The target was a MAG6450 family protein from Fusobacterium.

Target sequence: MAKLRGNISKTKILAEALAEPKKFENFDVSFQLYDETYQEVKLKDLNKSQLKALNSLILEIIKCKKEEELLRINRGKTCPKKGCSLANHELKDEIVHLGKDATPFRLHGILYGQSFKIICIDPNHQVNK

Starting minibinder: SEEERRLAEIMAEALQLARQVFAVIDEEKDPELAMAMLKAMRRKFKNIEDETLRDRIMNLIFNVRHYVKQKAEEIAEEAQ

Modelled complex:
């Protein structure tokens, strides 16, 4: 019997869509859209300083209960630069850039519901200006 | 209520479109069309005012996308 490669079957996908969505009090951080081909630096390749910056941004995100509370770290919706990892991503026009002014570290992804869904890890601010 | 019926009809439409995407990827073996259909679904449903329904439909789209991407890898492997 052939093994299903994915974690979700078609029947489960349709059934989950009808279930009551979970409501979290605070935002979560999701790797649902993480794909190694879209990273400036892959998660497994981050150095210690970059991991500290990632951890700091995650902690800022999960403190928030509403999207507007992310204003301090939300750098807007600048179009990804030509040639960067996200230049041809199908969601490029919806991508939000999170980061602190003190570091070049950015997380690029989408804010949806109470979730920040990471698409690209960008430790050196290569995707947007 | 009338509002509940309207939201259920929108959800039913999203589910029917998801089934069409499944048919395209599983039966037609066409990952490019399947991804284009998902993009069209995102555009169609992104402006729903009801936050709960919008979140349900977007979650559906992301999960179908994951399925399509996995199947696309399998199709590419079978093509050689």

All structures and binding outcomes described here came from computational prediction, and none was measured.

## Candidate 1

Arg56Leu + Met58Ile, both in the binder's third helix, was predicted to be very harmful relative to the starting design, the initial baseline. Arg56 had hydrogen-bonded to the backbone of target Ala19, formed a salt bridge with Glu20 and rested on Pro21, while Met58 lay against target Tyr112. The variant had no reliable binding pose. Leucine's side chain cannot make those polar bonds, a plausible cause, although isoleucine may also have fitted poorly.

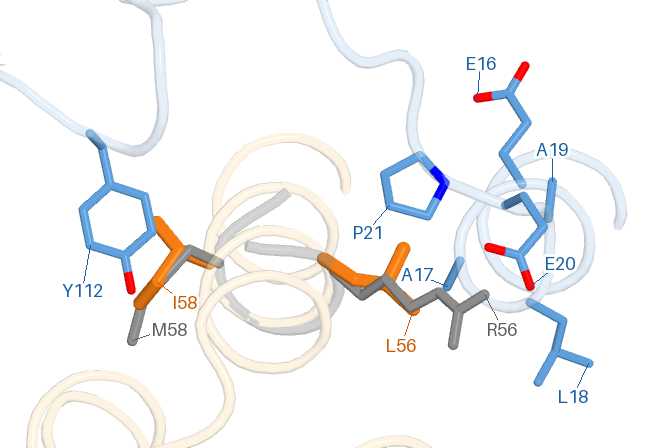
Arg56Leu + Met58Ile laid onto the baseline pose near target Ala19, Glu20, Pro21 and Tyr112, with old side chains gray, new ones orange and target residues blue. In every panel, a dashed line is a polar contact in that particular model; the discussion ignores those that don't recur across predictions.

## Candidate 2

With Phe22Tyr + Arg54Ile + Arg56Lys + Met58Phe, the modelled interface deteriorated sharply, and the binder could not be placed with confidence. Phe22, in the first helix, had covered target Lys10, Ile13 and Leu14, a largely nonpolar surface that might not welcome a hydroxyl. Lysine kept the charge at binder position 56 but lacked arginine's broad hydrogen-bonding head. Binder Arg54 had no stable contact to lose.

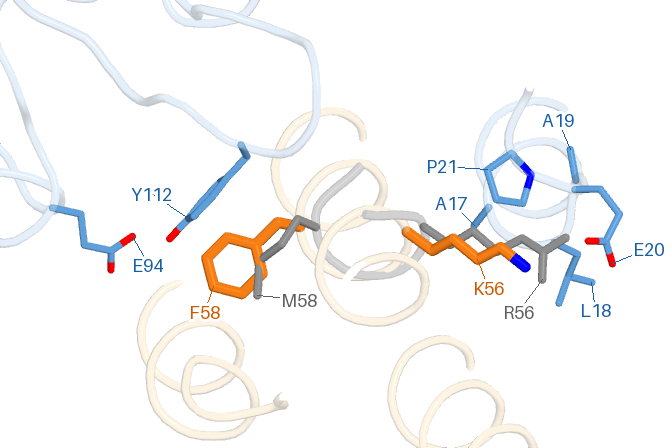
Arg56Lys and Met58Phe near target Ala19, Glu20, Pro21 and Tyr112.

## Candidate 3

Arg56Trp + Asn63His was expected to be a weaker binder. Asn63 had touched target Ile13 and hydrogen-bonded to Gln32. Both substitutions replaced flexible polar groups with rings, which may have struggled to reach the same partners, but no dependable pose emerged to show this.

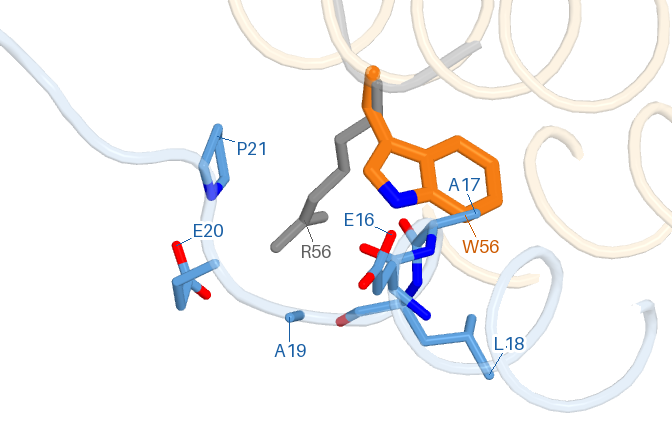
Arg56Trp laid onto the baseline pose beside target Ala19, Glu20 and Pro21.

## Candidate 4

Leu15Phe + Ala18Val + Arg65Leu + His66Thr left the modelled interface about as good as before, and the baseline stayed. Binder Phe15 kept leucine's contacts with target Leu14 and Leu18 and added Ala17, while binder Val18, like alanine, only grazed Leu14. Binder Leu65 gave up the salt bridge to target Glu90 and leaned on Leu91, and Thr66 brushed target Gln32. Binder Phe22 lost target Ile13. The gains and losses may have cancelled.

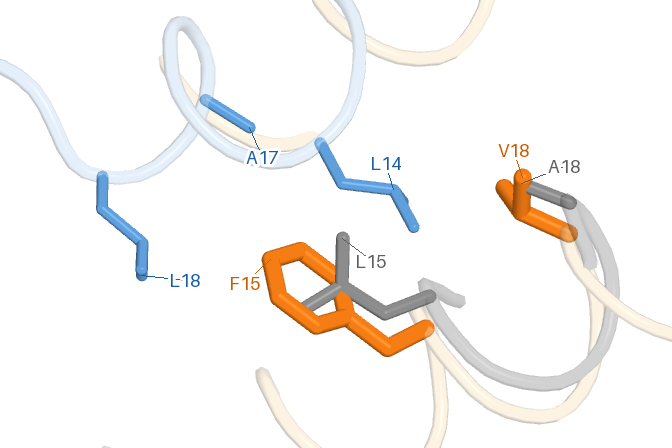
Leu15Phe and Ala18Val beside target Leu14, Ala17 and Leu18.

## Candidate 5

Asp55Asn + Arg56Gln was predicted to be harmless but no advance, and was not kept. Binder Gln56 lost the salt bridge to target Glu20, yet hydrogen-bonded to the backbone of Ala17 and Ala19 and stayed on Pro21. This suggested that backbone bonding mattered more here than charge. Binder Asn55, unlike the loosely touching aspartate, donated a hydrogen bond to the backbone of target Gly113. Elsewhere, binder Asn63 lost its bond to target Gln32, and binder Glu51 approached the like-charged target Glu67.

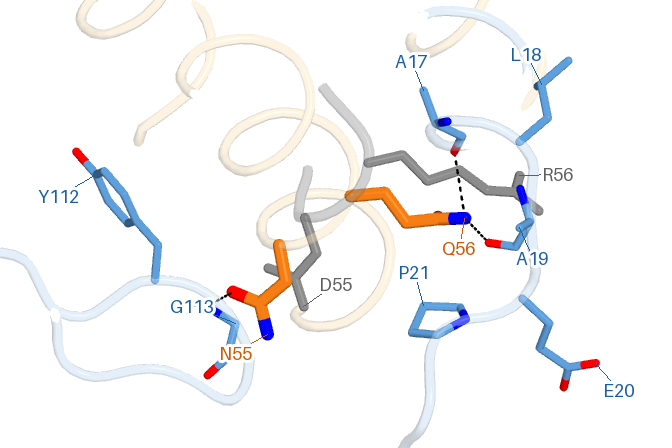
Asp55Asn and Arg56Gln with target Ala17, Ala19, Pro21 and Gly113.

## Candidate 6

The modelled interface deteriorated with Met58Phe + Arg65Tyr. Binder Phe58 still lay against target Tyr112. Binder Tyr65 met target Leu33 but gave up arginine's contact and salt bridge with Glu90, while neighbouring His66 gained target Gln32. Leaving Glu90 without this partner may have cost something, though candidate 4 had tolerated that, so the ring at position 58 was also suspect.

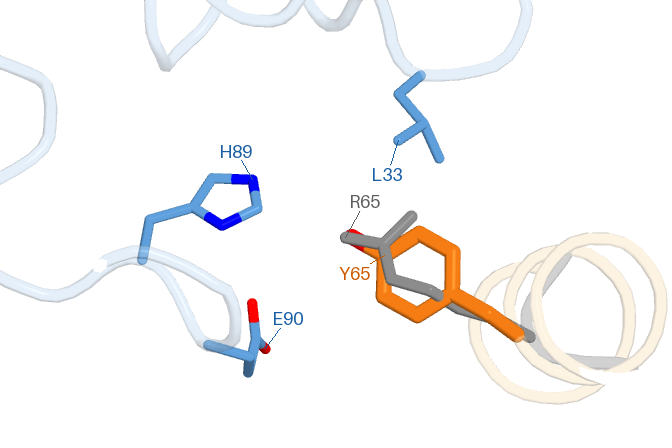
Arg65Tyr near target Leu33, His89 and Glu90.

## Candidate 7

Arg56Met + Leu60Ile + Tyr67Trp + Gln70Trp was expected to be a far weaker binder, and it found no convincing pose. In the baseline, Leu60 sat on target Ala17, Tyr67 on target Lys10 and Ile13, and Gln70 touched target Arg5 and bonded to the Gly6 backbone. Methionine could not replace the hydrogen bonding of Arg56, and the tryptophans may have crowded the end of the third helix.

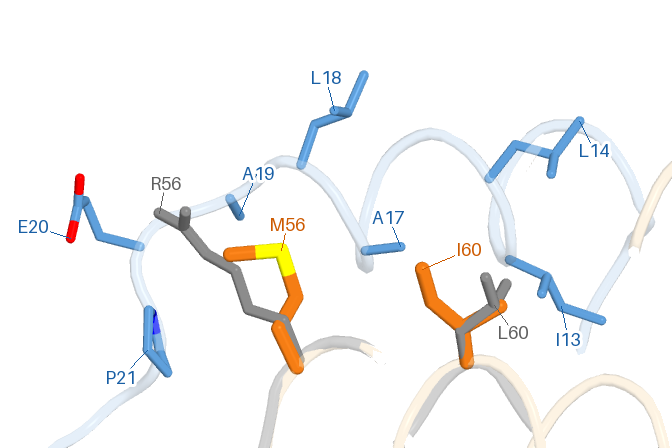
Arg56Met and Leu60Ile laid onto the baseline pose near target Ala17, Ala19 and Pro21.

## Candidate 8

Met35Arg + Arg42Asn + Arg56Asp + Leu60Arg was predicted to be severely harmful. Met35 and Arg42, in the second helix, had rested against target Glu90 and Leu91 respectively. The binding mode became uncertain. Aspartate at position 56 could not donate to backbone carbonyls and would face target Glu20, while arginine at 60 put a charge against nonpolar target Ala17, so either may have contributed.

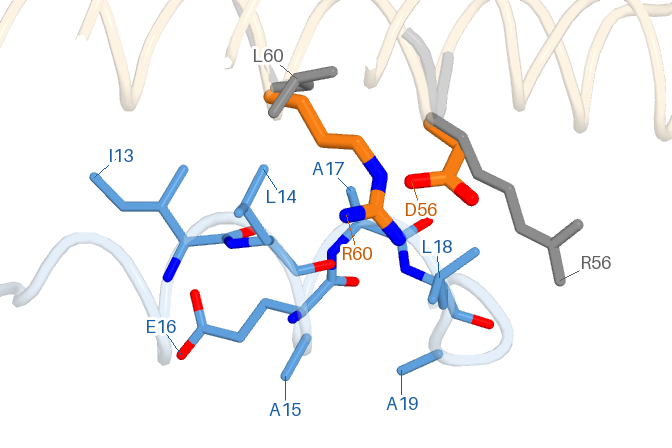
Arg56Asp and Leu60Arg laid onto the baseline pose near target Ile13, Ala17 and Ala19.

## Candidate 9

With Met35Val + Lys46Arg + Asp55Asn + Arg65Tyr, the modelled interface improved greatly, and this design became the baseline. Binder Tyr65 lay against target Leu33, Glu90 and Leu91 and hydrogen-bonded to Glu90, its ring suiting the leucines and its hydroxyl the carboxylate. Binder Val35 kept the Glu90 contact, Asn55 settled on target Gly113, and Arg46 just reached target Glu94.

Binder Lys39 also gained target Leu91 and a bond to the Glu90 backbone, while binder Arg42 left Leu91 and Arg56 lost its salt bridge. Tyr65 had been less fully engaged in candidate 6, so the smaller Val35 perhaps allowed a closer fit, but no substitution could be credited alone.

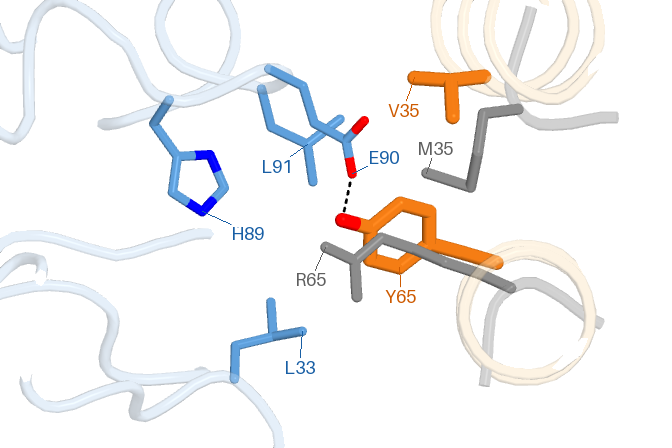
Met35Val and Arg65Tyr beside target Leu33, Glu90 and Leu91.

## Candidate 10

Ile48Val + His66Met was expected to bind about as well as the baseline and was not adopted. Binder position 48, in a loop, had no lasting target contact with either residue. Binder Met66 exchanged histidine's contact with target Ile8 for glancing ones with Ile8, Gln32 and Leu33, and binder Lys69 lost a salt bridge to target Glu90.

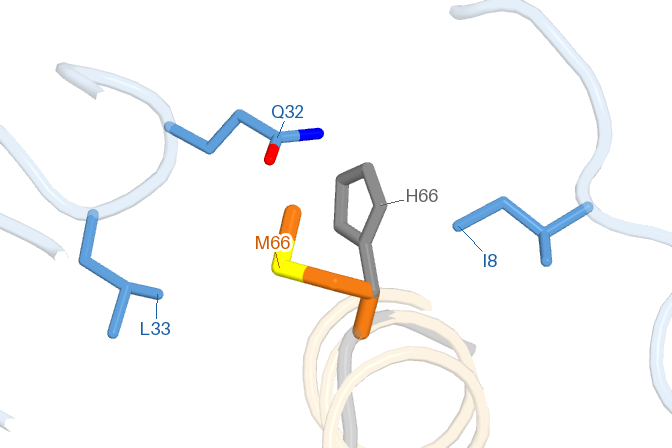
His66Met near target Ile8, Gln32 and Leu33.

## Candidate 11

Leu15Pro + Lys39Ala + Arg42Ser + Thr52Val was predicted to do great harm, leaving no trustworthy pose. Baseline Arg42 formed a salt bridge with target Glu94, bonded to the Leu111 backbone and lay along Ile110 and Tyr112. Serine was probably too short for this, as was alanine for the role of Lys39. Proline could also have distorted the first helix where it met target Leu18. Binder Thr52 had touched target Pro21.

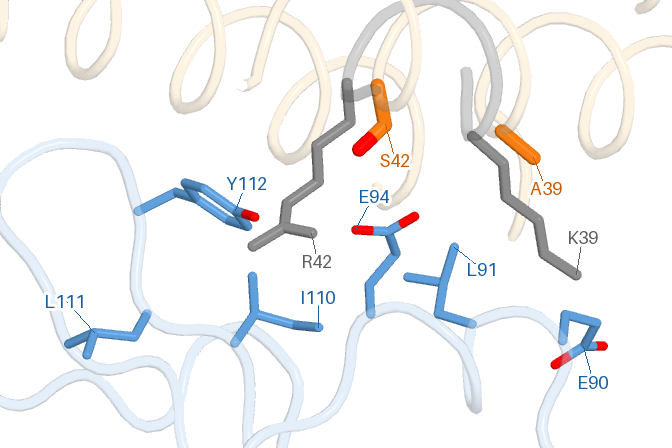
Lys39Ala and Arg42Ser near target Glu90, Leu91, Glu94 and Tyr112.

## Candidate 12

A much weaker binder was expected from Leu15Phe + Phe22Met + Met58Gln + Phe62Arg, whose placement on the target was unresolved. Phe62 had nestled among target Gln32, Leu33, Tyr112 and Lys117, with Met58 alongside on Tyr112 and Gly113. Polar replacements probably suited this patch poorly, especially arginine beside Lys117. Binder Phe22 also lost its ring, whereas Leu15Phe had been tolerated in candidate 4.

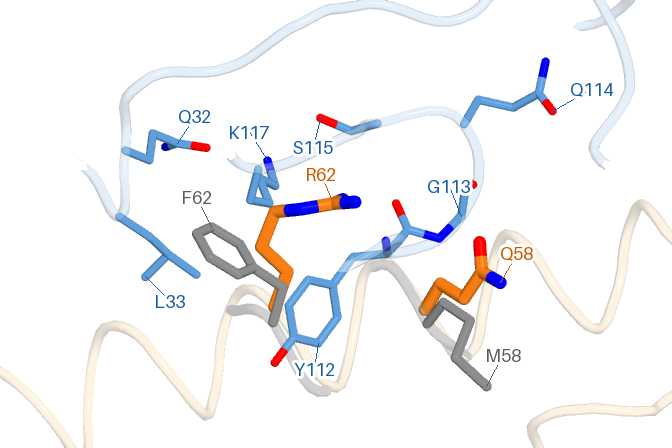
Met58Gln and Phe62Arg laid onto the baseline pose near target Leu33, Tyr112 and Lys117.

## Candidate 13

The modelled interface deteriorated badly with Arg42Lys + Phe62Thr + Asn63His + Gln70Arg. No pose was credible. Threonine would fill little of the space left by binder Phe62, and lysine might not bridge target Glu94 and the Leu111 backbone as arginine had. Also at stake were binder Asn63's contact with target Ile13 and Gln70's bond to the target Ile8 backbone.

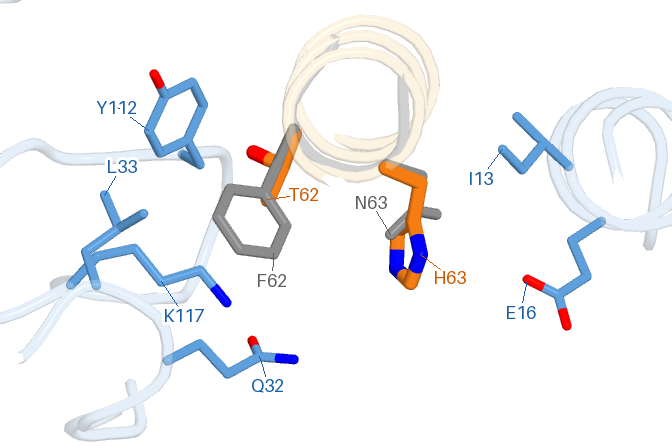
Phe62Thr and Asn63His laid onto the baseline pose near target Ile13, Leu33 and Tyr112.

## Candidate 14

Phe22Leu + Asp26Ala + Glu51Asp + Met58Trp was predicted to be highly harmful, and its docking was unreliable. Binder Phe22 and Asp26 had held target Lys10 together, by nonpolar contact and a salt bridge. The substitutions shrank one and removed the other's charge. They also shortened binder Glu51, which had reached target Lys66, and put a bulky ring by target Tyr112, so the cause could not be isolated.

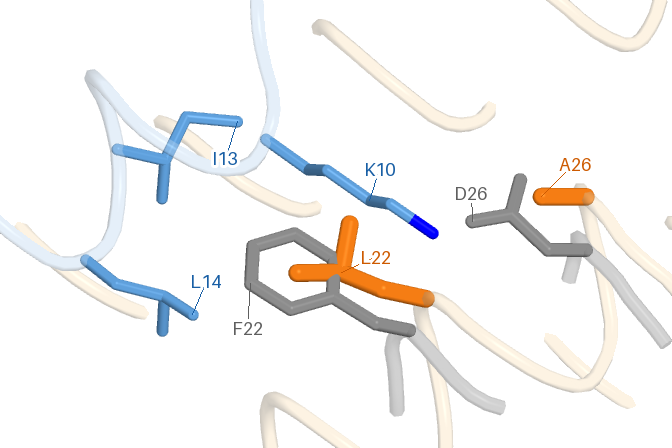
Phe22Leu and Asp26Ala beside target Lys10, Ile13 and Leu14.

## Candidate 15

Arg43Asn + Val64Trp + Tyr67Trp + Gln70Ser was expected to bind far more weakly, with no well-defined complex. Asparagine removed the charge that paired binder Arg43 with target Glu94. Binder Tyr67 had fitted against target Ile8, Lys10 and Ile13, and Val64 skimmed Ile13, so tryptophans there may have been too large. Serine probably lacked the reach of Gln70 to the target backbone.

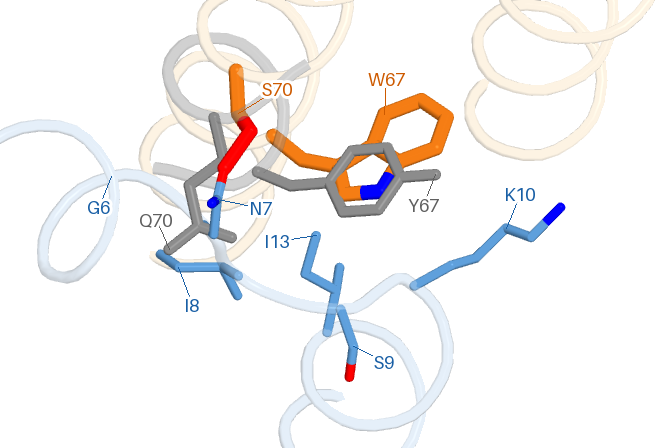
Tyr67Trp and Gln70Ser near target Ile8, Lys10 and Ile13.

## Candidate 16

Thr52Glu + Arg56Asp + Asn59His + Tyr65Met made the modelled interface deteriorate steeply, and the binder had no settled position. Arg56 had bonded to the backbone of target Ala17 and Ala19, which aspartate was ill suited to do. Methionine lacked the hydroxyl that tied binder Tyr65 to target Glu90. Binder Glu52 brought a charge to target Pro21, while Asn59 had only skirted target Tyr112 and Gly113.

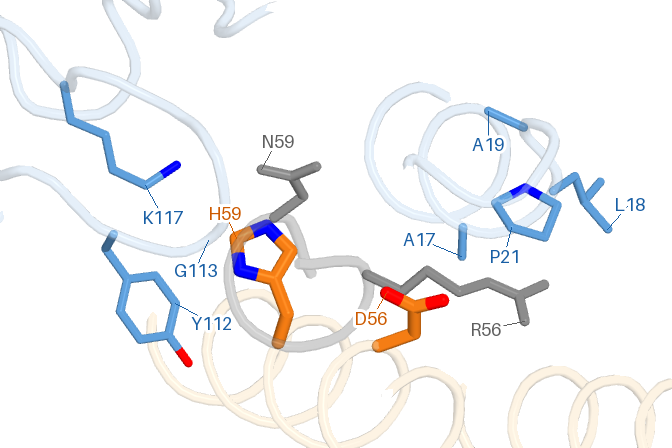
Arg56Asp and Asn59His near target Ala17, Ala19, Tyr112 and Gly113.

## Candidate 17

The prediction for Leu15Ala + Glu51Asp + Phe62Gln + Asn63Gln was one of severe harm, without a dependable pose. Alanine and glutamine withdrew nonpolar surface from target Leu18 and from the Leu33 and Tyr112 patch respectively, a likelier cause than the modest length changes at binder positions 51 and 63.

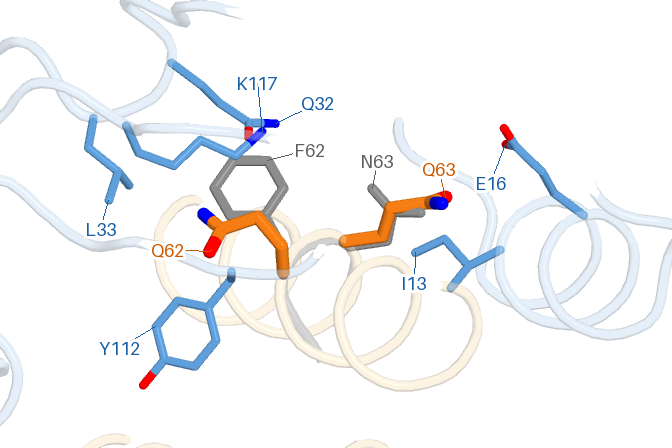
Phe62Gln and Asn63Gln near target Ile13, Gln32, Leu33 and Tyr112.

## Candidate 18

Glu51Ala + Phe62Arg + Tyr65Arg + Gln70Glu was expected to be a much weaker binder, and its orientation remained uncertain. Both binder rings that had met target Leu33 became arginines, probably stripping that patch of its cover. Arginine at 65 had been workable in the starting design, but with Phe62 present. Alanine also shortened the reach toward target Lys66, and binder Glu70 lacked glutamine's hydrogen-bond donor.

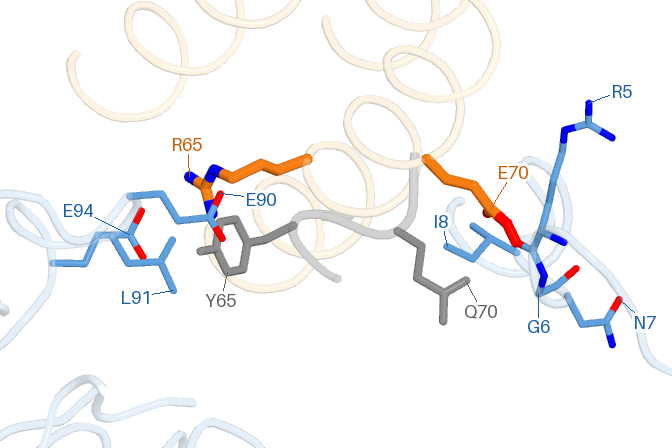
Tyr65Arg and Gln70Glu with target Ile8, Glu90 and Leu91.

## Candidate 19

Leu7Asn + His66Met was expected to be a stronger binder and became the baseline. Position 7, in the binder's first helix, had no persistent target contact before or after. Binder Met66 again only brushed target Ile8, Gln32 and Leu33. Binder Tyr67 lost target Ile13, Lys69 lost its salt bridge, and Asp26 touched target Lys10 less while keeping theirs. These contacts did not explain the gain. Since His66Met had been neutral alongside Ile48Val, Leu7Asn may have helped indirectly.

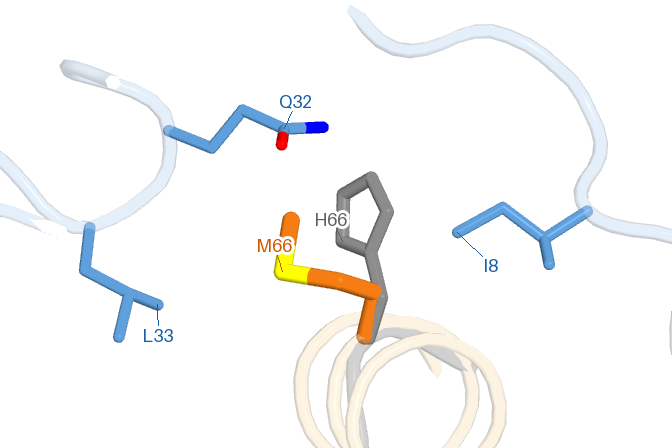
His66Met beside target Ile8, Gln32 and Leu33.

## The resulting design

Candidate 19 was the best overall, carrying Leu7Asn + Met35Val + Lys46Arg + Asp55Asn + Arg65Tyr + His66Met. Its interface was modelled with confidence, and it was expected to be a far stronger binder than the starting design.

Final sequence: SEEERRNAEIMAEALQLARQVFAVIDEEKDPELAVAMLKAMRRKFRNIEDETLRNRIMNLIFNVYMYVKQKAEEIAEEAQ

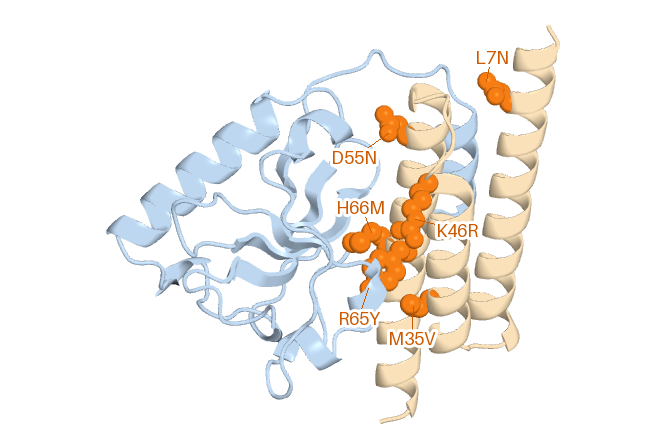
The whole final complex, with the target pale blue, the binder pale orange and side chains that differ from the start as orange spheres.

## What the target wants

The predictions favored nonpolar cover on two patches. Binder Leu15, Phe22, Leu60, Asn63 and Tyr67 lined the target helix from Lys10 to Leu18. Binder Met58, Phe62 and Tyr65 covered target Tyr112, Leu33 and Leu91, with a ring preferred at 62, methionine at 58, and tyrosine at 65 in the company of Val35.

Around these patches, the predictions favored polar groups with sufficient reach. Binder position 56 suited arginine or glutamine bonded to the target's Ala17 and Ala19 backbone, and Asn55 suited target Gly113 and Gln114. Binder Lys39, Arg42 and Arg43 complemented the acidic stretch around target Glu90 and Glu94, while binder Asp26 paired with target Lys10.

They disfavored designs with nonpolar or acidic residues at binder position 56, small or polar residues at 62, shortened basic residues in the second helix, or added tryptophans along the third. Every substitution was tried in combination, so these preferences remained inferences.